Minibinder substitutions against a bacterial N-acetylmuramoyl-L-alanine amidase

The binder covered a surface of this bacterial N-acetylmuramoyl-L-alanine amidase built mostly from loops, with a tryptophan-bearing helix and a neighbouring histidine-rich region. All structures and binding effects described here were predicted by computation, and none was measured at the bench.

Target sequence: MAATATSVVLPPLNWVESPNASARKPGVALDLIVVHDTEGGYQSALSWFSNRHSQVSAHIVLKEDGSEATQMVPYSNKAWHCSSFNSRSIGLEMAGFAKKGYGEHEWAVAARIVAFLLHKHGIPVRWAKNGQGSGFCRHYDLGAAGGGHHDPTSDDAVWQTFVNRVKHEVQRGGFRPEWGRH

Starting binder sequence: MTEEEKDELFEELSKYPDEELKEAYKMSVKSKNGGPDPETEEEAEKFRESFDILLDVYDERLER

Backbone model:
Amino acid sequence: MAATATSVVLPPLNWVESPNASARKPGVALDLIVVHDTEGGYQSALSWFSNRHSQVSAHIVLKEDGSEATQMVPYSNKAWHCSSFNSRSIGLEMAGFAKKGYGEHEWAVAARIVAFLLHKHGIPVRWAKNGQGSGFCRHYDLGAAGGGHHDPTSDDAVWQTFVNRVKHEVQRGGFRPEWGRH
Amino acid sequence: MTEEEKDELFEELSKYPDEELKEAYKMSVKSKNGGPDPETEEEAEKFRESFDILLDVYDERLER
């Protein structure tokens, strides 16, 4: 029996600054949310993205059980997570491994976070397939231009369920502007 | 990177437990196939240098 979807709230948000951030390319609007997985644990991702020599980062990392998240890069800066798409995007990393999949609660909280980001930044609520147009997408959707990765899932049915959940969360509203204010 | 920065990274990574080193490697490989969005050759070079050091530590511990 599939678990019944429940109303989720945005988790506690920590701030751990990553030095792996830089100015966004001039003239490029922030109009895309890209969802990744870390291929690692939550704490390992925080440590590596905080290492000034790693040259990689994300804006937000979500813990495996959905119980907390950490913002690592101000939204006004690009994080280093998806190549030529960095300047136009915000990166959300789901802690865990693509092959194992993610728990229902982590997916639900990720959907609420994406919905918050779409609302906060005035980004259209749509699946930006292949990175075309504004919206949100998987790292996988970016194809070779985004590195040829398969995260967080290459299963379109699983992703469509997530897309539908994001739309529901946007309609549900009730976002607190203080969450993710960096 | 300066030689001091390279030495710092090597020493830091050498202290990582095996599983954390493996996860750092996976995160860098995954992120870097798209990699940093290099606005300059200097940015691209820094990534290559740090990745080489990570690979050196990884190979030393997991190739024995």

The starting binder had 64 residues and three helices. Its L13, Y16, A24, M27 and L54 gathered around target W48, its K30 reached target E93 and D151, and the loop after its second helix ran past target Q55 and S83. It served as the first baseline, the best design so far, on which each new design was built and against which it was compared.

Design 1. The binder with E12R+D37M was predicted to underperform the baseline. In the baseline, E12 on the first helix hydrogen-bonded to target N51, and the binder's loop residue D37 formed a salt bridge with target K78. The variant could not be placed reliably on the target, so its contacts were unknown. Methionine cannot keep a salt bridge, and arginine brings extra length and the opposite charge, so either might have been responsible. Neither was kept.

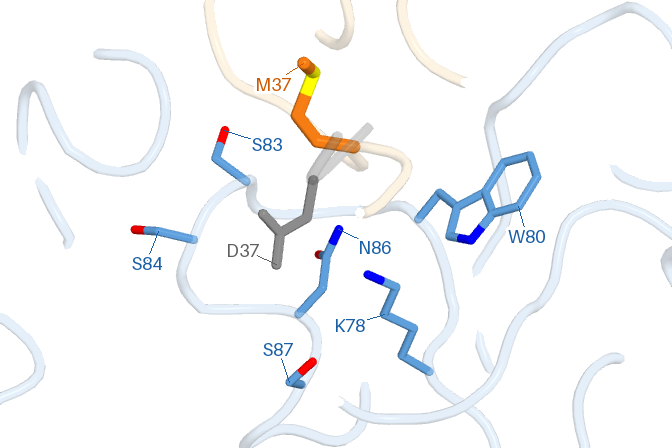
D37M laid onto the earlier design's pose near target K78, S83 and N86, with the old side chain gray, the new one orange and target residues blue. Only one of the repeated predictions is pictured each time, with dashes for its possible hydrogen bonds; the discussion ignores those that don't recur across predictions.

Design 2. For the A24L+M27K+K30G variant, the modelled interface bound worse. All three positions lay on the second helix. A24 had touched target W48, M27 had rested against target S44, A45, W48 and F49, and K30 had made salt bridges to target E93 and D151. No dependable complex emerged. A lysine at 27 may have put charge into a largely nonpolar patch, and glycine at 30 offered no side chain, but the effects could not be separated. The baseline stood.

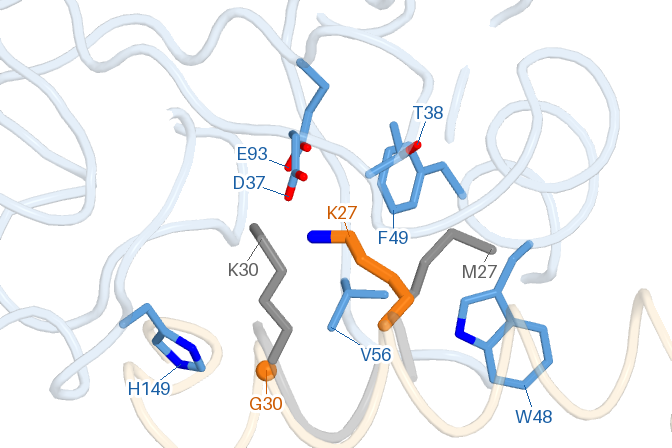
K30G and M27K laid onto the earlier design's pose, with target W48, F49, E93 and H149 among the residues drawn.

Design 3. When the binder carried E12S+K30N, its predicted affinity for the target rose. The shorter S12 kept the hydrogen bond to target N51. N30 stayed against target E39 but gave up the lysine's salt bridges and its contacts with target D37 and H149. The pose shifted: binder E8 gained a hydrogen bond to target H53, and binder Y16 moved from target W48 to S47, while binder E23 lost its hydrogen bond to target S44. The salt bridges were evidently dispensable, perhaps because charges are costly to strip of water. This design became the baseline.

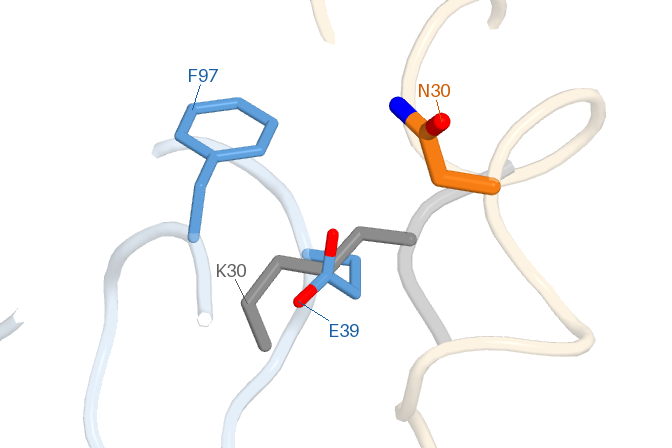
K30N beside target E39 and F97, with the old binder laid onto the new pose.

Design 4. The complex between the target and the A24I+N33L+L55M variant was computed to bind more tightly than the baseline. A24 had only grazed target S44, whereas I24 lay against target W48, whose broad ring suits a branched hydrocarbon. In the loop, N33 had touched target E39 and shared a backbone hydrogen bond with target D151, but L33 found no consistent partner. Position 55, on the third helix, had no lasting contact before or after. The pose moved again, bringing binder L9 onto target W48 and restoring the bond from binder E23 to target S44, while binder Y16 left target S47. Better cover of the tryptophan was a plausible cause, though no substitution was isolated. All three were carried forward.

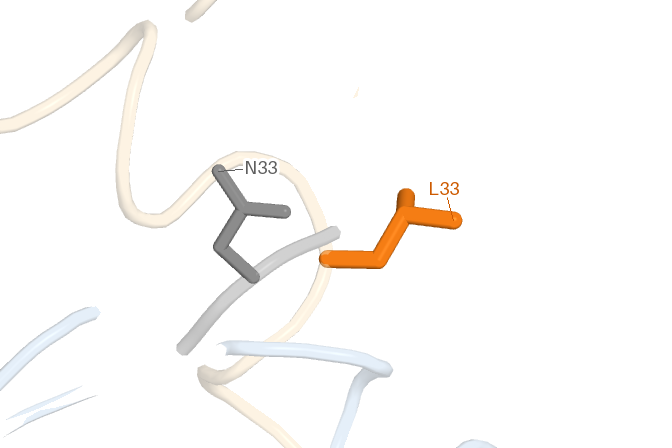
N33L, with the old binder laid onto the new pose and no target residue close enough to be drawn.

Design 5. Our model estimated that L9S+Y16S+G34I greatly diminished binding. Binder L9 had lain against target W48 and H53, Y16 had covered target W48 and hydrogen-bonded to N51, and G34 had brushed target H81, C82, H139 and H149. The variant had no trustworthy placement. The serines probably stripped cover from the tryptophan, and isoleucine may have been too bulky and stiff for the loop. The design was set aside.

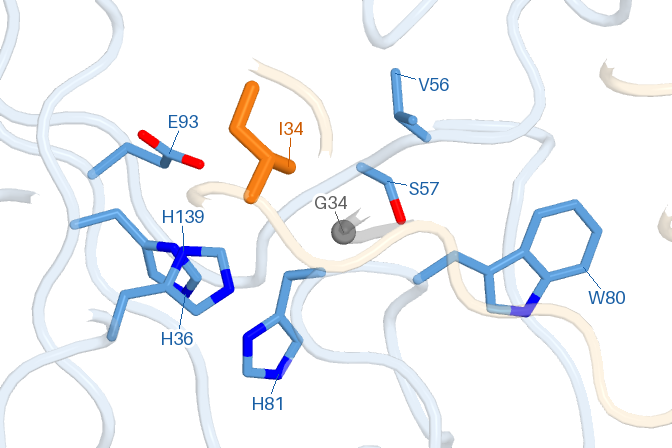
G34I laid onto the earlier design's pose near target H36, W80, H81 and H139.

Design 6. The binder with M27G+K32P was predicted to outbind the baseline by a wide margin. M27 had spread across target T38, G40, S44, A45 and W48, while G27 only skimmed target T38 and E39. K32 had hardly reached target H149, but P32 settled against it. Binder Y16 regained target S47, and I24 added contact with target S44. The hydrogen bond from binder S28 to target W48 and the salt bridge from binder D37 to target K78 were among the losses. Removing bulk at 27 may have let the binder seat differently, and proline may have stiffened the loop, but neither could be credited alone. This became the baseline.

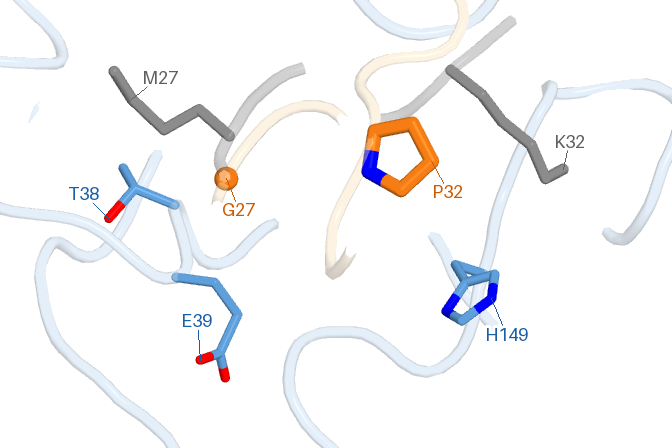
K32P and M27G near target T38, E39 and H149, with the old binder laid onto the new pose.

Design 7. For the Y16W+E23Y variant, the interface was predicted to bind far worse. Binder Y16 had hydrogen-bonded to target N51 and the backbone of S47. E23 had hydrogen-bonded to target S44 and the backbone of G41, alongside F97. No reliable pose was found. Tryptophan lacks the tyrosine hydroxyl, and a tyrosine at 23 could hardly copy a carboxylate's geometry, so both polar anchors may have suffered. The baseline was retained.

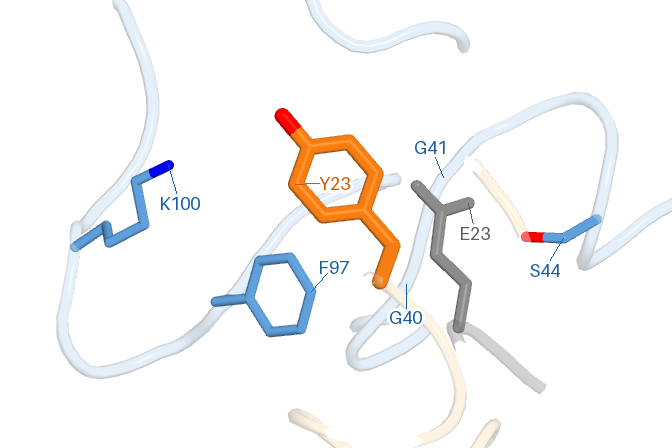
E23Y near target G40, G41, S44 and F97.

Design 8. With M1I+L33K in the binder, its computed affinity fell sharply. The terminal M1 had touched target H53. In the current baseline, L33 occupied a pocket lined by target H36, F49, V56, S57, H81 and E93. The variant's position on the target was uncertain. Burying a lysine among those rings and nonpolar groups seemed the likelier problem, even with target E93 nearby, although M1I was not tested alone. Both were dropped.

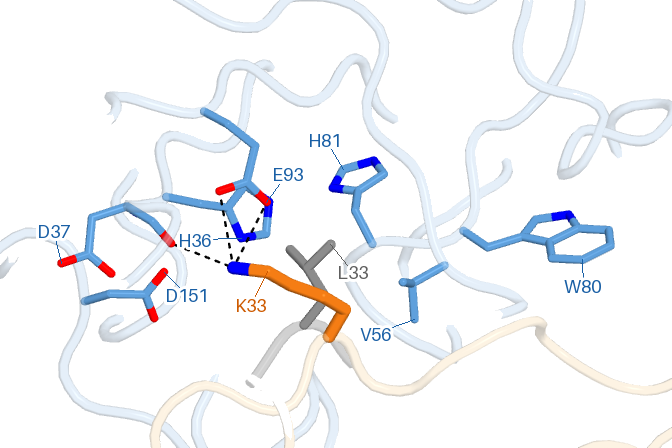
L33K among target H36, V56, H81 and E93.

Design 9. The complex with the I24L+L33R variant was modelled as binding much less tightly than the baseline. L24 kept the isoleucine's contacts with target S44 and W48. R33, however, lay outside the leucine's pocket, resting against target H150 and sharing a backbone hydrogen bond with it. As the pose shifted, binder S31 lost its hydrogen bonds to target D37, and binder E23 came near the like charge of target E64. Together with design 8, this suggested that the pocket disfavored long, positive side chains. The baseline was unchanged.

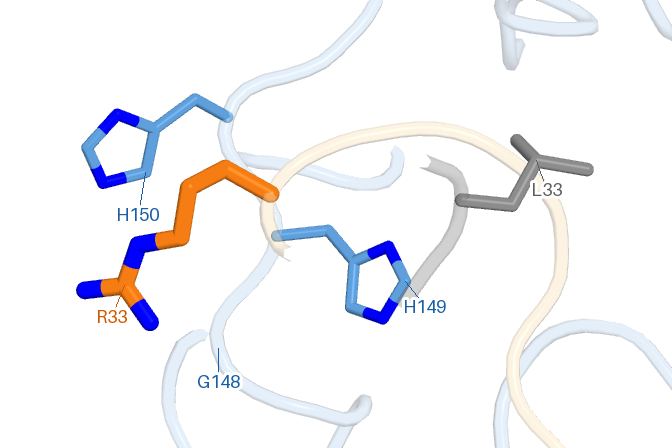
L33R beside target G148, H149 and H150, with the old binder laid onto the new pose.

Design 10. Our model estimated that S31T+S50A weakened binding substantially. Binder S31 had hydrogen-bonded to both the side chain and the backbone of target D37, whereas T31 contacted target H149 instead. On the third helix, S50 had bonded to the backbone of target H53 and S54, but A50, lacking a hydroxyl, only grazed target W48 and H53. The pose shifted, and binder L33 lost target H36 and F49. Threonine's extra methyl may have displaced the loop, though the lost bonds at 50 could also have mattered. Neither was adopted.

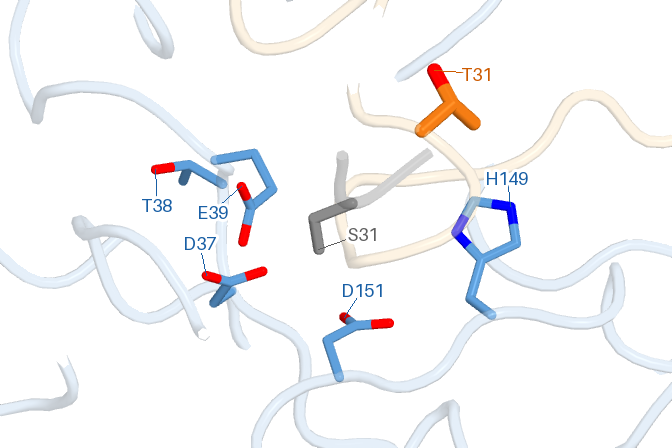
S31T near target D37, E39 and H149.

Design 11. The binder with Y16W+L33F+K46D was expected to fall far short of the baseline. Y16 had bonded to target S47 and N51, L33 had filled the pocket, and K46 on the third helix had leaned on target Q55. The variant gave no credible complex. Phenylalanine is nonpolar but might have been too wide for the pocket, and aspartate is much shorter than lysine. With Y16W also present, the cause stayed open. The design was discarded.

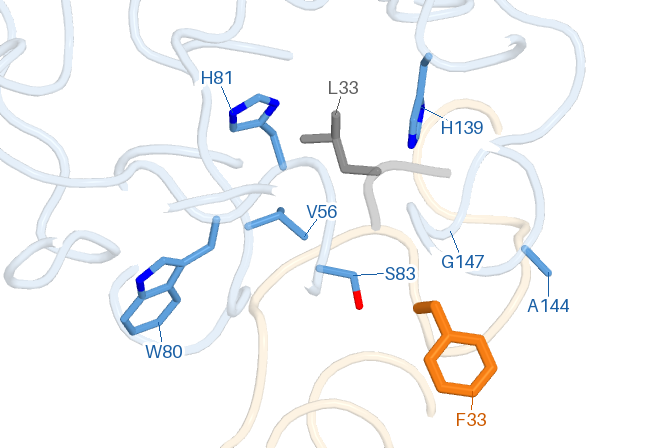
L33F laid onto the earlier design's pose near target V56, W80, H81 and H139.

Design 12. For the Y16W+E23L+D37E variant, predicted binding at the interface was much poorer. Binder Y16 and E23 had supplied hydrogen bonds around target S47 and S44, and binder D37 had sat against target S83 and S84. No pose could be assigned with confidence. Leucine cannot make the glutamate's side-chain hydrogen bonds, while D37E kept the charge but lengthened its reach. Y16W had now appeared in three weaker designs, though never alone. The baseline remained.

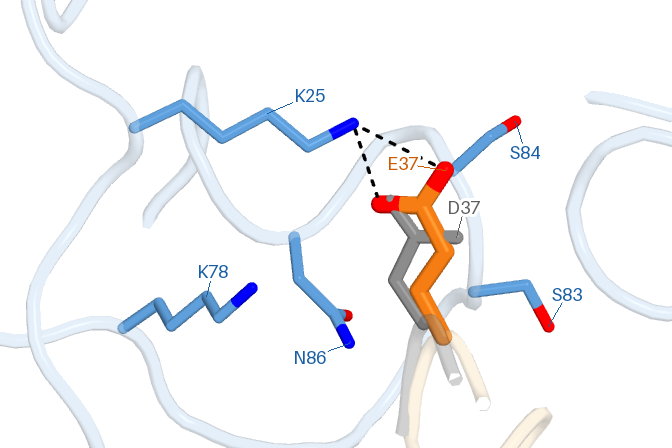
D37E near target K78, S83, S84 and N86.

Design 13. Once the binder carried Y16K+E23R+G35A, its predicted affinity dropped steeply. Besides the anchors at 16 and 23, this changed G35, whose backbone had hydrogen-bonded to target S83 and N86. The placement was again unreliable. Arginine cannot accept hydrogen bonds as glutamate does, lysine removed the ring beside target S47, and even alanine can strain a turn shaped by glycine. Any of these might have contributed, and none was kept.

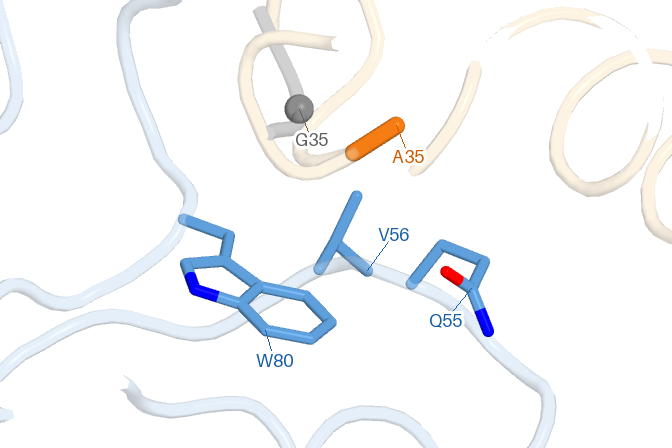
G35A laid onto the earlier design's pose near target Q55, V56 and W80.

Design 14. The complex with the S31N+D37A variant was predicted to be far weaker than that of the baseline. N31 still touched target E39 but hydrogen-bonded to target H149 in place of target D37. Binder A37 kept contact with target S83 and lost S84. Binder E39 gained a salt bridge to target K78, yet binder L33 slipped from target H36, V56 and S57. As in design 10, a larger residue at 31 coincided with poorer pocket contact, suggesting that serine helped seat the loop. The baseline held.

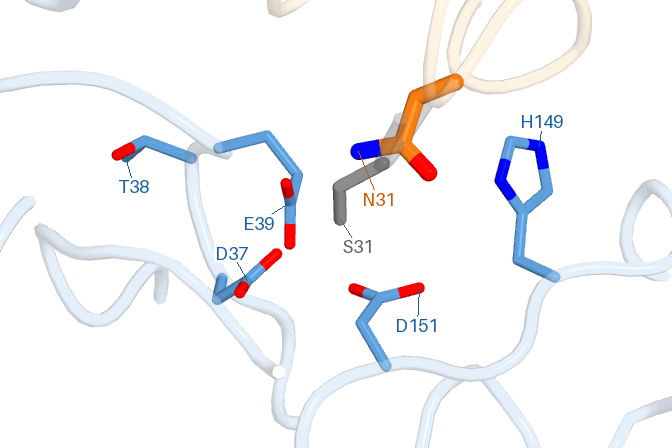
S31N near target D37, E39 and H149.

Design 15. Our model estimated that M1L+N30H+F47T reduced binding severely. Binder M1 had touched target H53, N30 had lain against target E39 with a backbone hydrogen bond to H149, and F47 had covered target Q55 and V56. No convincing pose resulted. Threonine probably could not replace the ring's nonpolar surface, and histidine may have crowded the approach to the loop. These substitutions were not carried forward.

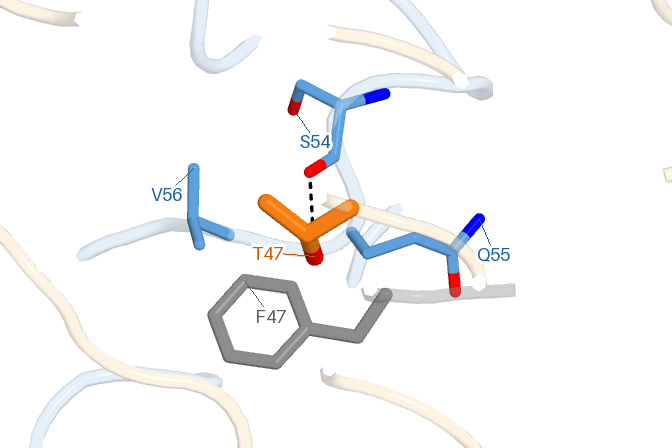
F47T beside target S54, Q55 and V56.

Design 6 was the best overall, with a confidently modelled interface and predicted binding far stronger than at the start. It carried E12S+A24I+M27G+K30N+K32P+N33L+L55M.

Final binder sequence: MTEEEKDELFESLSKYPDEELKEIYKGSVNSPLGGPDPETEEEAEKFRESFDILMDVYDERLER

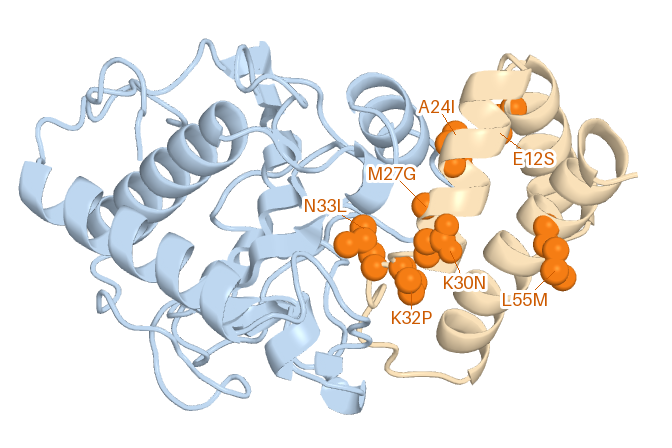
The whole final complex, with the target pale blue, the binder pale orange and the side chains that differ from the start as orange spheres.

The predictions favored two main anchors on this target. One was nonpolar cover for target W48 from binder L9, L13, I24 and L54, with F47 against target V56 nearby. The other was a compact binder loop: S31 bonded to target D37, P32 against target H149, L33 in the pocket by target H36, F49 and V56, and G34 and G35 making backbone bonds to target H81 and S83. Around these, they favored hydrogen-bonding side chains, with Y16 at target S47 and N51, E23 at target G41 and S44, and S50 at the backbone of target H53 and S54. Glycine at binder position 27 and a neutral asparagine at 30 were part of the improved designs, and the starting salt bridges to target K78, E93 and D151 were not needed.

The predictions disfavored designs with positive charge or an aromatic ring at binder position 33, larger residues at 31, 34 or 35, or replacements for Y16 and E23. Because substitutions always came in groups, these preferences remained inferences.